The surface this nanobody covers on its target, an HTH hxlR-type domain-containing protein from Pseudomonadota, runs from a helical patch across neighbouring strands to a proline-rich loop. It mixes exposed hydrophobic side chains with positively charged arginines.

Target sequence: MKNQTIEPRVYDEDECAGCTGPEPIDILRFQRAIRAITGKWKIEIVCILVEGPLRFGELRRRLPGVTQHMLTEQLRDLANNGIVIRNAFAEIPPRVEYELSQAGIDLMPMLREMRDWMLKYEHQLTAP

Starting nanobody: EVQLVESGGGLVQAGGSLRLSCVASGITIDDFLMAWYRQPPGNERDWVATILGDKTVYADSVKGRFTVSRDNAKNTLYLQMNSLEPEDTATYYCWDGAVDIWGQGTLVTVSS

Computed backbone of the complex, before any changes:
Amino acid sequence: MKNQTIEPRVYDEDECAGCTGPEPIDILRFQRAIRAITGKWKIEIVCILVEGPLRFGELRRRLPGVTQHMLTEQLRDLANNGIVIRNAFAEIPPRVEYELSQAGIDLMPMLREMRDWMLKYEHQLTAP
Amino acid sequence: EVQLVESGGGLVQAGGSLRLSCVASGITIDDFLMAWYRQPPGNERDWVATILGDKTVYADSVKGRFTVSRDNAKNTLYLQMNSLEPEDTATYYCWDGAVDIWGQGTLVTVSS
Repeated sequence: MKNQTIEPRVYDEDECAGCTGPEPIDILRFQRAIRAITGKWKIEIVCILVEGPLRFGELRRRLPGVTQHMLTEQLRDLANNGIVIRNAFAEIPPRVEYELSQAGIDLMPMLREMRDWMLKYEHQLTAP
Repeated sequence: EVQLVESGGGLVQAGGSLRLSCVASGITIDDFLMAWYRQPPGNERDWVATILGDKTVYADSVKGRFTVSRDNAKNTLYLQMNSLEPEDTATYYCWDGAVDIWGQGTLVTVSS
């Protein structure tokens, strides 16, 4: 096993539960989870959908500057990752709505914690 | 700009066949909900067929005669219409559920 020089700063491992070496597979799982919601428009879409299902046009109107192409791609990505559900209703003409899955709903407390963390350390974290 | 453009309509005798195409531009279609509708002259727009993934559903009036399919490599939805009847005369519209948009339509006229 080959190691590089270790950083001189020492952290209390009990205070940083994620810092003490989970299995590499667990890190990849965290990275996959983070990637499911990062990227253009994804957090905004999730936040807008928290109040209930919306049609594509309603979503687009609440996202100034988003193109139809970009919104379609982001909704597809969120659906493929299980965060958004694309509901089709068997009426004539068929109606389509987008809503958060239970996984998407359960993500909201974590996003609120991240916002609170960001606000607490804002001047350190928002450097260009 | 996202658009759907239908083509393949025209005049055909009863018992004949036509194949309609609906080409999407500005997006790549996937396996989500798409449909065909038709509007007979002087009447309301009627549902014809729906495709979602590999599942297809048809209005009773066209079942057994019409087949909906799509080719994602060509970004195109198709409607194969066989055994056409004068009652099939209409403007046919393509609809994409992901973006909730309509094409401009293609006219099919079935003569006796």

All structures and binding outcomes here are computed, not measured. Numbering runs sequentially along each chain instead of following an antibody scheme. Every change is made in the binder, whose binding loops are CDR1, CDR2 and CDR3, and each trial builds on and is compared with the best design so far.

## Trial 1: CDR1 and CDR3

What do I27M, D30Y and G97R do to the starting design?

Result: The variant is far inferior by the score and is dropped. Originally, I27 rests against target T72, and D30 forms salt bridges with target R76 and R86. Removing an acid and adding a base may suit this positive surface poorly, but the variant has no reliable pose in which to check that.

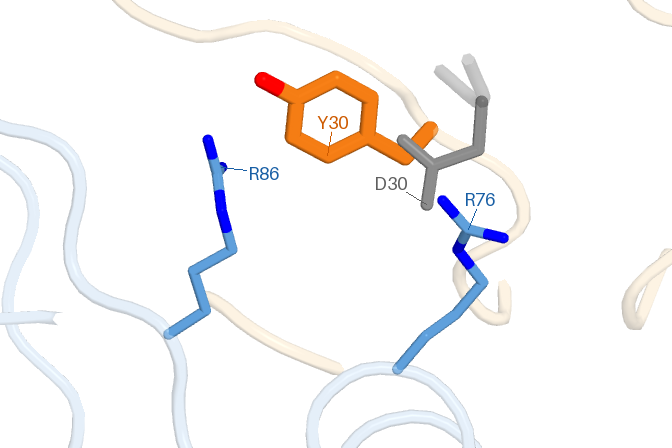
D30Y beside target R76 and R86, with the old side chain gray, the new one orange and target residues blue. Throughout, dashed lines are the polar contacts of just the one model drawn; the discussion ignores those that don't recur across predictions.

## Trial 2: Two aspartates and an isoleucine

How does the design respond to F32D, A98D and V99I?

Result: It is far superior by the score, and all three changes carry forward. Where F32 lay against target R86 and V96, D32 makes a salt bridge with target R76. Binder D98 keeps its backbone hydrogen bond to target Y98, pairs with R86 and leans on V96. The larger I99 covers target F56 and T72, as valine did.

The pose also shifts. Binder D30 loses both salt bridges and G26 its hydrogen bond to target H69, while D31 gains a backbone hydrogen bond to target R86 and L33 reaches target F89. The new acids may be better placed for the arginines, though the credit cannot be divided.

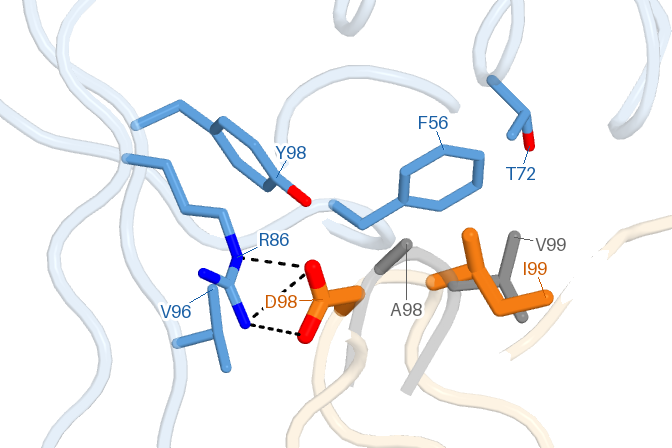
A98D and V99I among target F56, T72, R86, V96 and Y98.

## Trial 3: Facing the strands

What about L33M in CDR1 with D98F in CDR3?

Result: The pair is expected to hurt and is discarded. M33 keeps leucine's contacts and adds target A90. F98 still lies against target R86 but cannot form a salt bridge, and binder D31 loses its hydrogen bond to that arginine. The added nonpolar contact apparently fails to repay the polar losses.

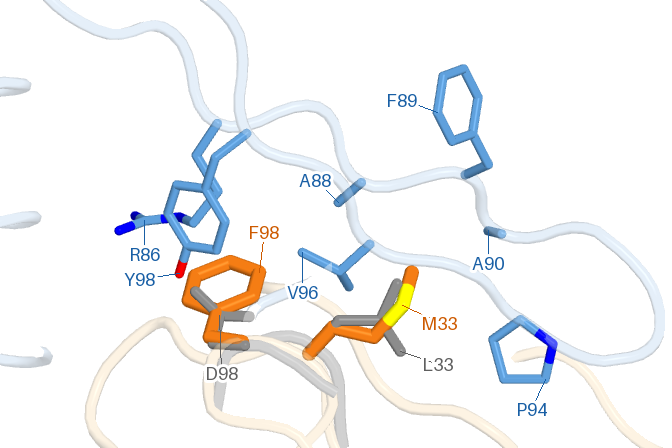
L33M and D98F near target R86, A88, A90 and V96.

## Trial 4: All three loops

Where do D32F, K55E and I99V lead?

Result: They give a much inferior design by the score, which is not kept. Restoring F32 removes the salt bridge to target R76, and E55 only grazes target A90, where lysine made close contact. V99 retains isoleucine's partners. The lost charge pair is a plausible cause, but it is not isolated here.

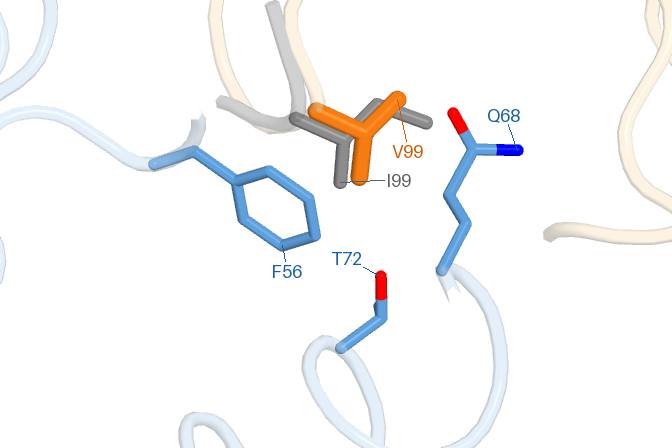
I99V beside target F56, Q68 and T72.

## Trial 5: Position 52

Does L52V in CDR2 make a difference?

Result: The score is about level, so leucine stays. L52 sits against target A88, which the shorter valine hardly reaches, and binder L33 loses contact with target F89. These contacts seem to contribute little.

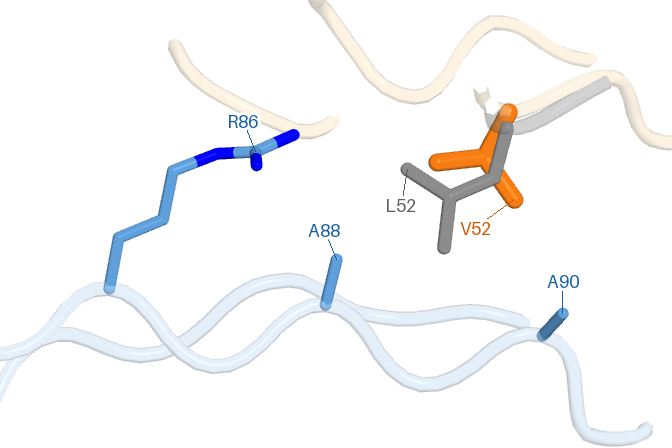
L52V near target R86, A88 and A90.

## Trial 6: Positions 98 and 99

What if D98A and I99V restore the original CDR3?

Result: This is expected to hurt greatly and is rejected. No dependable pose emerges, but alanine cannot reproduce D98's salt bridge to target R86, and valine offers less surface to target F56 and T72. Binder D32 is still present, so it does not sustain the earlier gain alone.

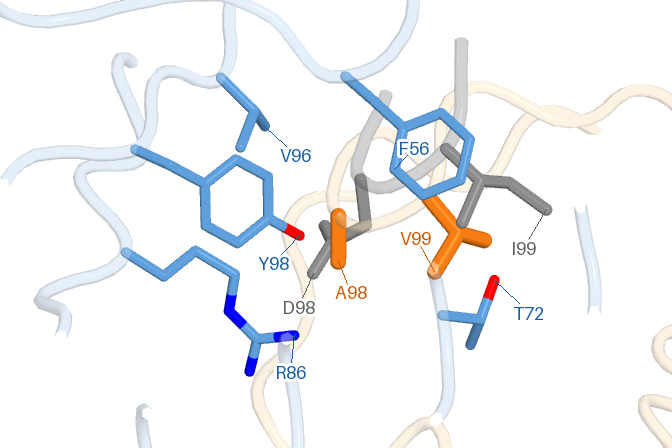
D98A and I99V with target F56, T72, R86 and V96.

## Trial 7: Three polar side chains

How do D32Q, G97K and I99T fare?

Result: By the score they are far inferior, and none is kept. The binding geometry is uncertain, leaving only chemical inference. Glutamine lacks the charge that paired with target R76, lysine brings positive charge toward an arginine-rich face, and threonine puts a hydroxyl where isoleucine met target F56.

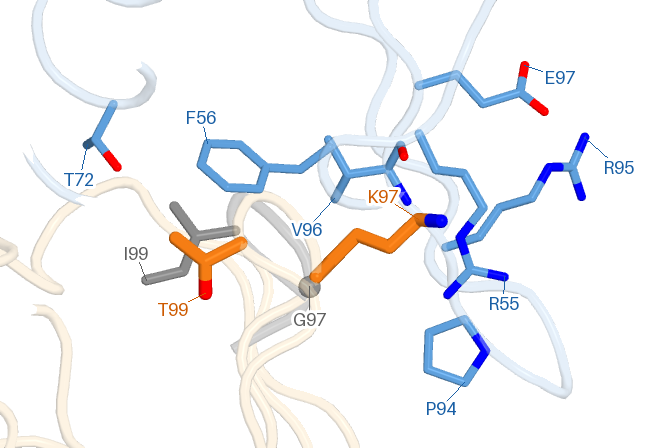
G97K and I99T overlaid on the earlier pose, near target F56, T72, R95 and V96.

## Trial 8: Positions 31, 32 and 97

What follows from D31K, D32N and G97A?

Result: The combination is inferior by the score and is set aside. K31 preserves the hydrogen bond to target R86, a backbone interaction that needs no acid. A97 gains contact with target R95 and V96. Neutral N32, however, loses the salt bridge to target R76, and the more positive CDR1 may outweigh the new packing.

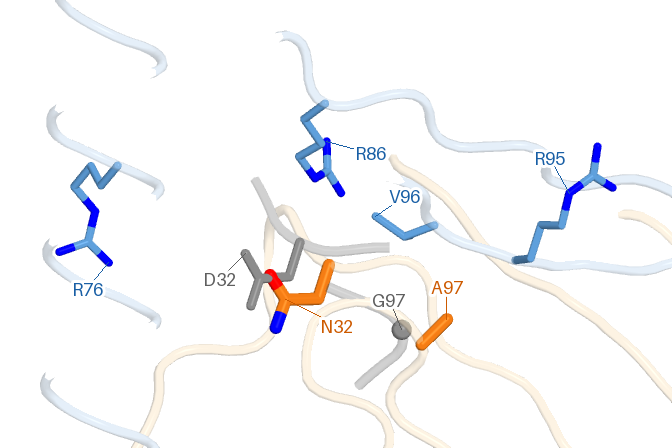
G97A and D32N with target R76, R86, R95 and V96.

## Trial 9: Position 101

Does swapping isomers in CDR3, with I101L, matter?

Result: It is expected to help, and L101 joins the best design so far. Both side chains merely brush target Q68, so the contacts do not explain the gain.

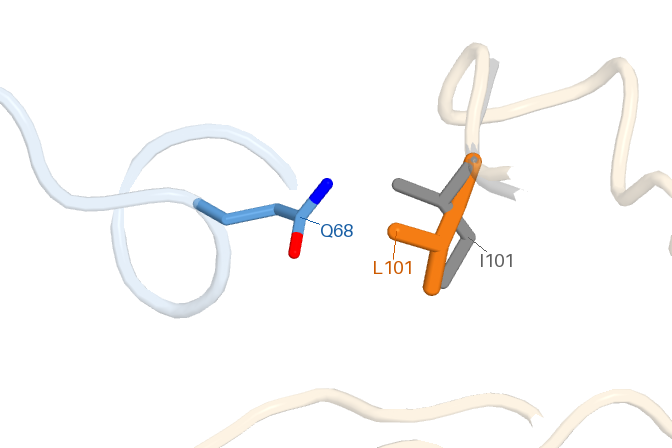
I101L beside target Q68.

## Trial 10: Positions 33 and 50

What happens with L33K and T50S?

Result: They are expected to hurt badly, and both are dropped. L33 normally nestles among target A88, F89, P94 and V96, while T50 touches target A90 and P94. The variant cannot be placed reliably, but adding a charge and removing a methyl group probably suits this nonpolar patch poorly.

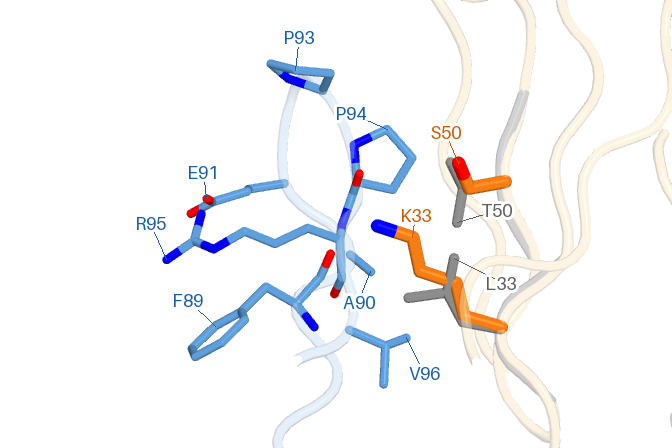
L33K and T50S overlaid on the earlier pose, near target F89, A90, P94 and V96.

## Trial 11: CDR1 and CDR2

What is the effect of D32N, A35G and T50V?

Result: The score marks this variant as far inferior, so it goes no further. V50 keeps threonine's partners, but G35 gives up a faint touch on target P94. Target R76 loses both its salt bridge to binder position 32 and its backbone hydrogen bond with binder T28. Binder L33 also slips off target A88 and F89, suggesting a wider disturbance of CDR1.

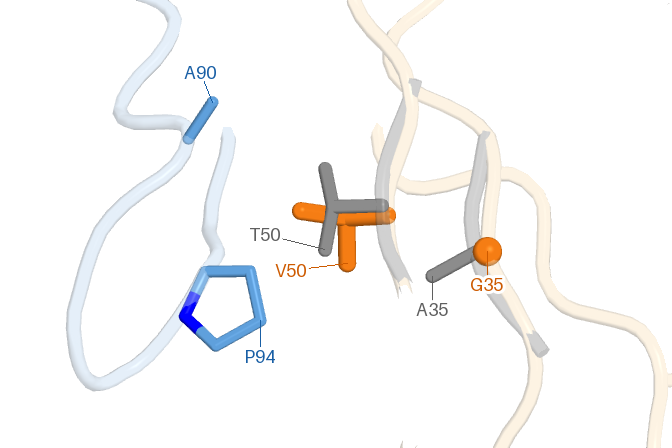
T50V and A35G beside target A90 and P94.

## Trial 12: Position 33

How does L33V do alone?

Result: It is expected to hurt, so L33 remains. Valine holds on to target P94 and V96 but misses A88 and F89, and binder T50 and K55 both lose target A90. Being hydrophobic seems insufficient here without leucine's reach.

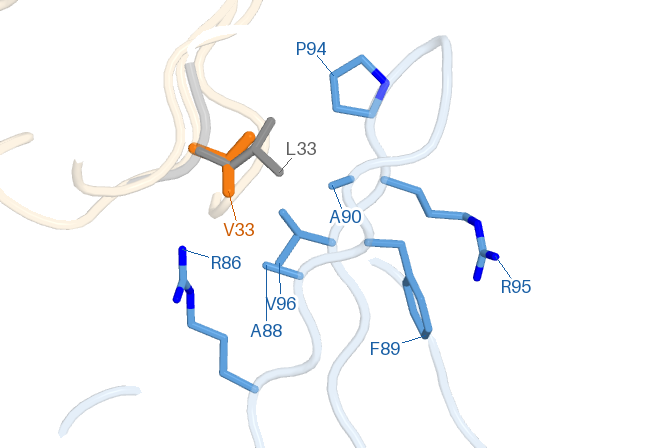
L33V among target A88, F89, A90, P94 and V96.

## Trial 13: Positions 27, 33 and 95

What comes of I27Q, L33F and W95V?

Result: The trio is far inferior by the score and is abandoned. I27 had only marginal contact, whereas L33 and W95 both lay against target P94. A rigid ring might crowd leucine's site while valine leaves a gap in place of tryptophan, but there is no trustworthy pose to confirm either idea.

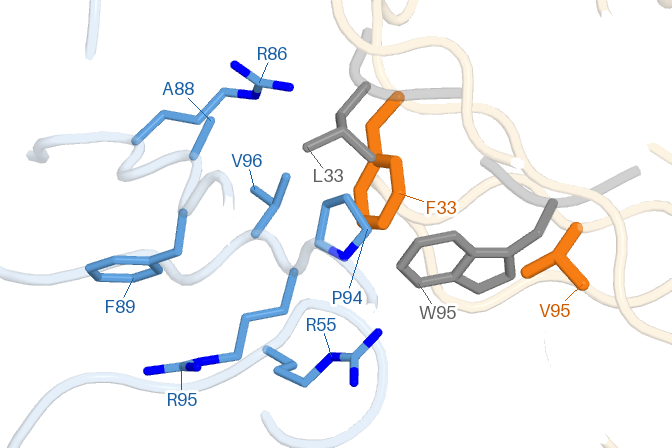
L33F and W95V near target A88, F89, P94 and V96.

## Trial 14: Positions 28, 97 and 100

How do T28Q, G97M and D100Q compare?

Result: Together they are expected to hurt severely, and none is adopted. D100 had a salt bridge to target R55 and a hydrogen bond to the backbone of target G57. Glutamine cannot supply that charge, and methionine needs much more room than glycine. With the pose unresolved, both remain only possible causes.

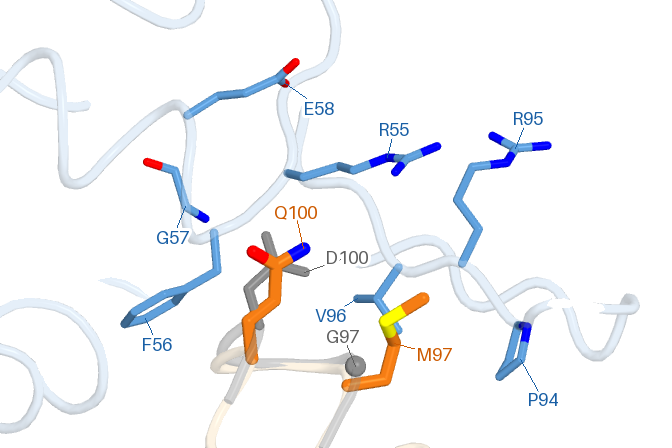
D100Q and G97M with target R55, G57, R95 and V96.

## Trial 15: Position 95

What does W95E do in CDR3?

Result: It is inferior by the score, and tryptophan stays. E95 gains a salt bridge to target R55 but gives up the packing against target P94. Binder L33 and T50 also lose target F89 and A90, respectively. Since binder D100 already pairs with that arginine, a second acid may add too little to compensate.

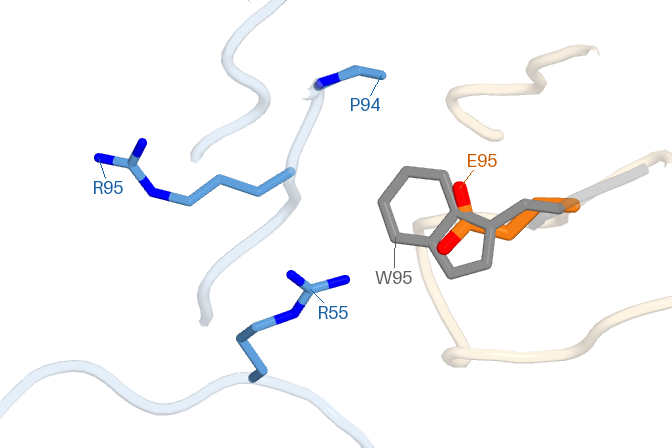
W95E near target R55, P94 and R95.

## Trial 16: Positions 35, 95 and 99

What if A35W, W95Q and I99Y redistribute the aromatic rings?

Result: The design is much inferior by the score and is discarded. Previously, A35 and W95 sat by target P94, and I99 fitted against target F56 and T72. The new rings may be too bulky for these spaces, although no convincing pose is available to show a clash.

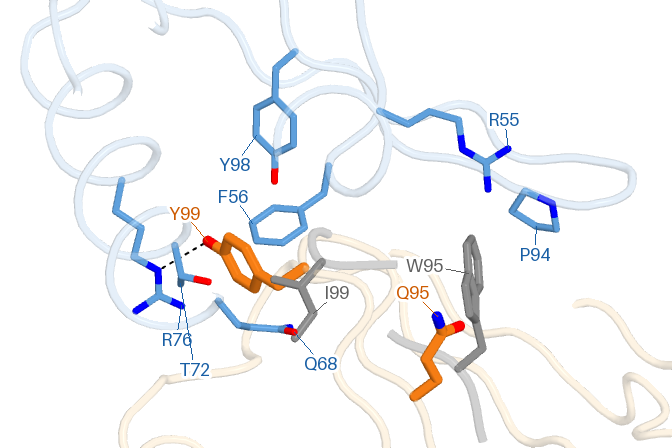
I99Y and W95Q with target R55, F56, T72 and P94.

## Trial 17: Within CDR2

How does the pairing of T50Y and L52S fare?

Result: It is expected to hurt and is not retained. Y50 touches the same target residues as threonine, A90 and P94, while S52 scarcely reaches target A88. Binder L33 and K55 lose target F89 and A90, respectively. Shortening position 52 was tolerated earlier, so tyrosine's bulk or serine's polarity may be responsible.

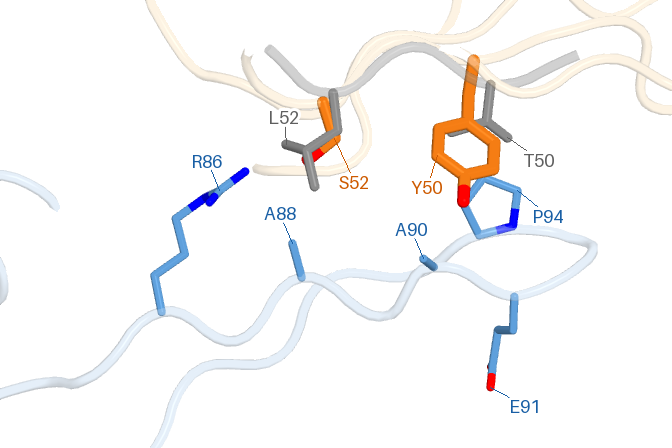
T50Y and L52S beside target A88, A90 and P94.

## Trial 18: Position 32

What does D32G do by itself?

Result: This single change is far inferior by the score, so D32 stays. The salt bridge to target R76 disappears, along with binder T28's backbone hydrogen bond to the same arginine. Glycine may also loosen the loop, but lost charge is the feature shared by every replacement of D32.

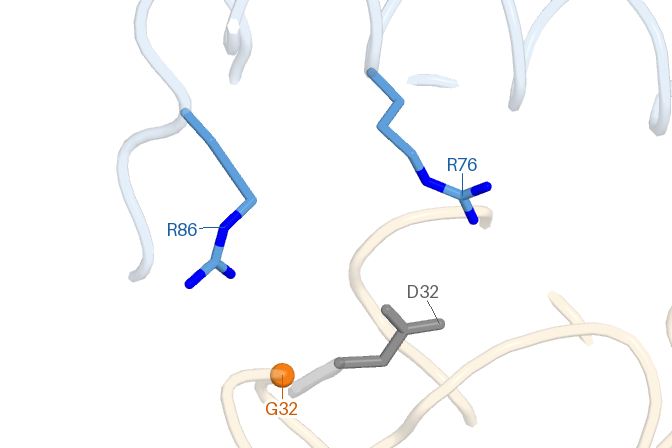
D32G beside target R76 and R86.

## Trial 19: Positions 97 and 100

What do G97T and D100E bring to CDR3?

Result: The pair is superior by the score and is kept. Where glycine only skimmed target V96, T97 fits against target P94, R95 and V96. E100 preserves the salt bridge to target R55 and the hydrogen bond to target G57, and its longer chain now contacts target F56. Binder T28 gains another hydrogen bond to target R76, while V2 and W95 lose their packing against target Q68 and P94. Fuller CDR3 contact may explain the gain, but neither change is tested alone.

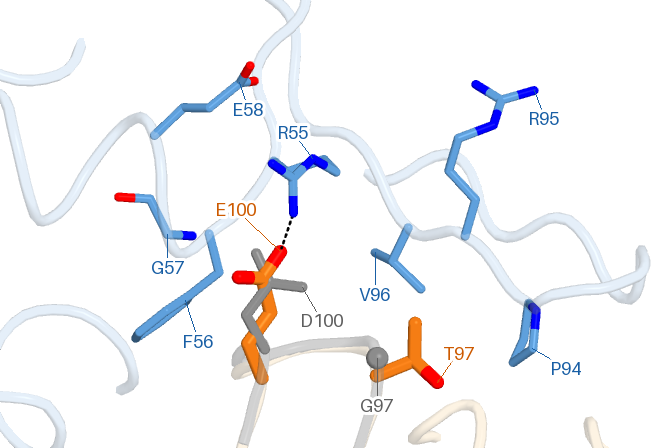
D100E and G97T among target R55, F56, G57, P94, R95 and V96.

## The resulting design

The best design overall carries F32D, G97T, A98D, V99I, D100E and I101L. It is far superior to the start by the score, and its interface is predicted with confidence.

Final sequence: EVQLVESGGGLVQAGGSLRLSCVASGITIDDDLMAWYRQPPGNERDWVATILGDKTVYADSVKGRFTVSRDNAKNTLYLQMNSLEPEDTATYYCWDTDIELWGQGTLVTVSS

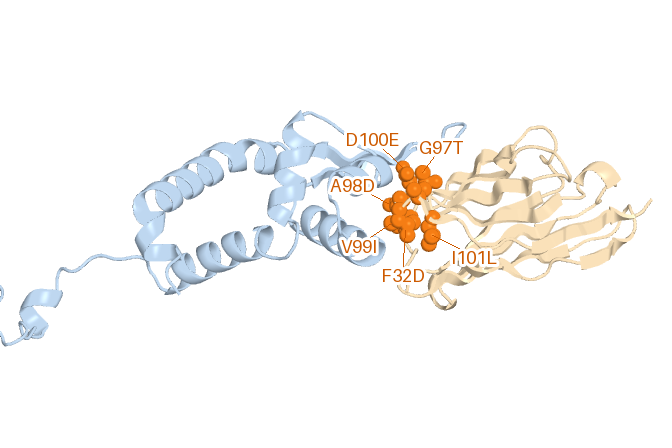
The whole final complex, with the target pale blue, the binder pale orange and side chains that differ from the start as orange spheres.

The predictions favor a well-placed acid for each of three target arginines: binder D32 for R76, D98 for R86, and E100 or D100 for R55. The evidence is clearest for D32, the only one of these changed alone. Backbone hydrogen bonds at binder positions 28, 31, 98 and 99 accompany these charge pairs.

They also favor moderately sized side chains on the nonpolar patches: leucine at binder position 33 against target A88, F89, P94 and V96, isoleucine at 99 against target F56 and T72, and threonine at 97 beside target V96. Tryptophan is preferred over glutamate at binder position 95, and leucine at 101 is expected to help for reasons the contacts leave open.

The changes to avoid are removing the acid at 32, shortening L33, and trading W95's packing for an extra salt bridge. Long side chains at 97, a charge or ring at 33, and polar or aromatic replacements at 99 also look unfavorable, though they appear only in combination with other changes.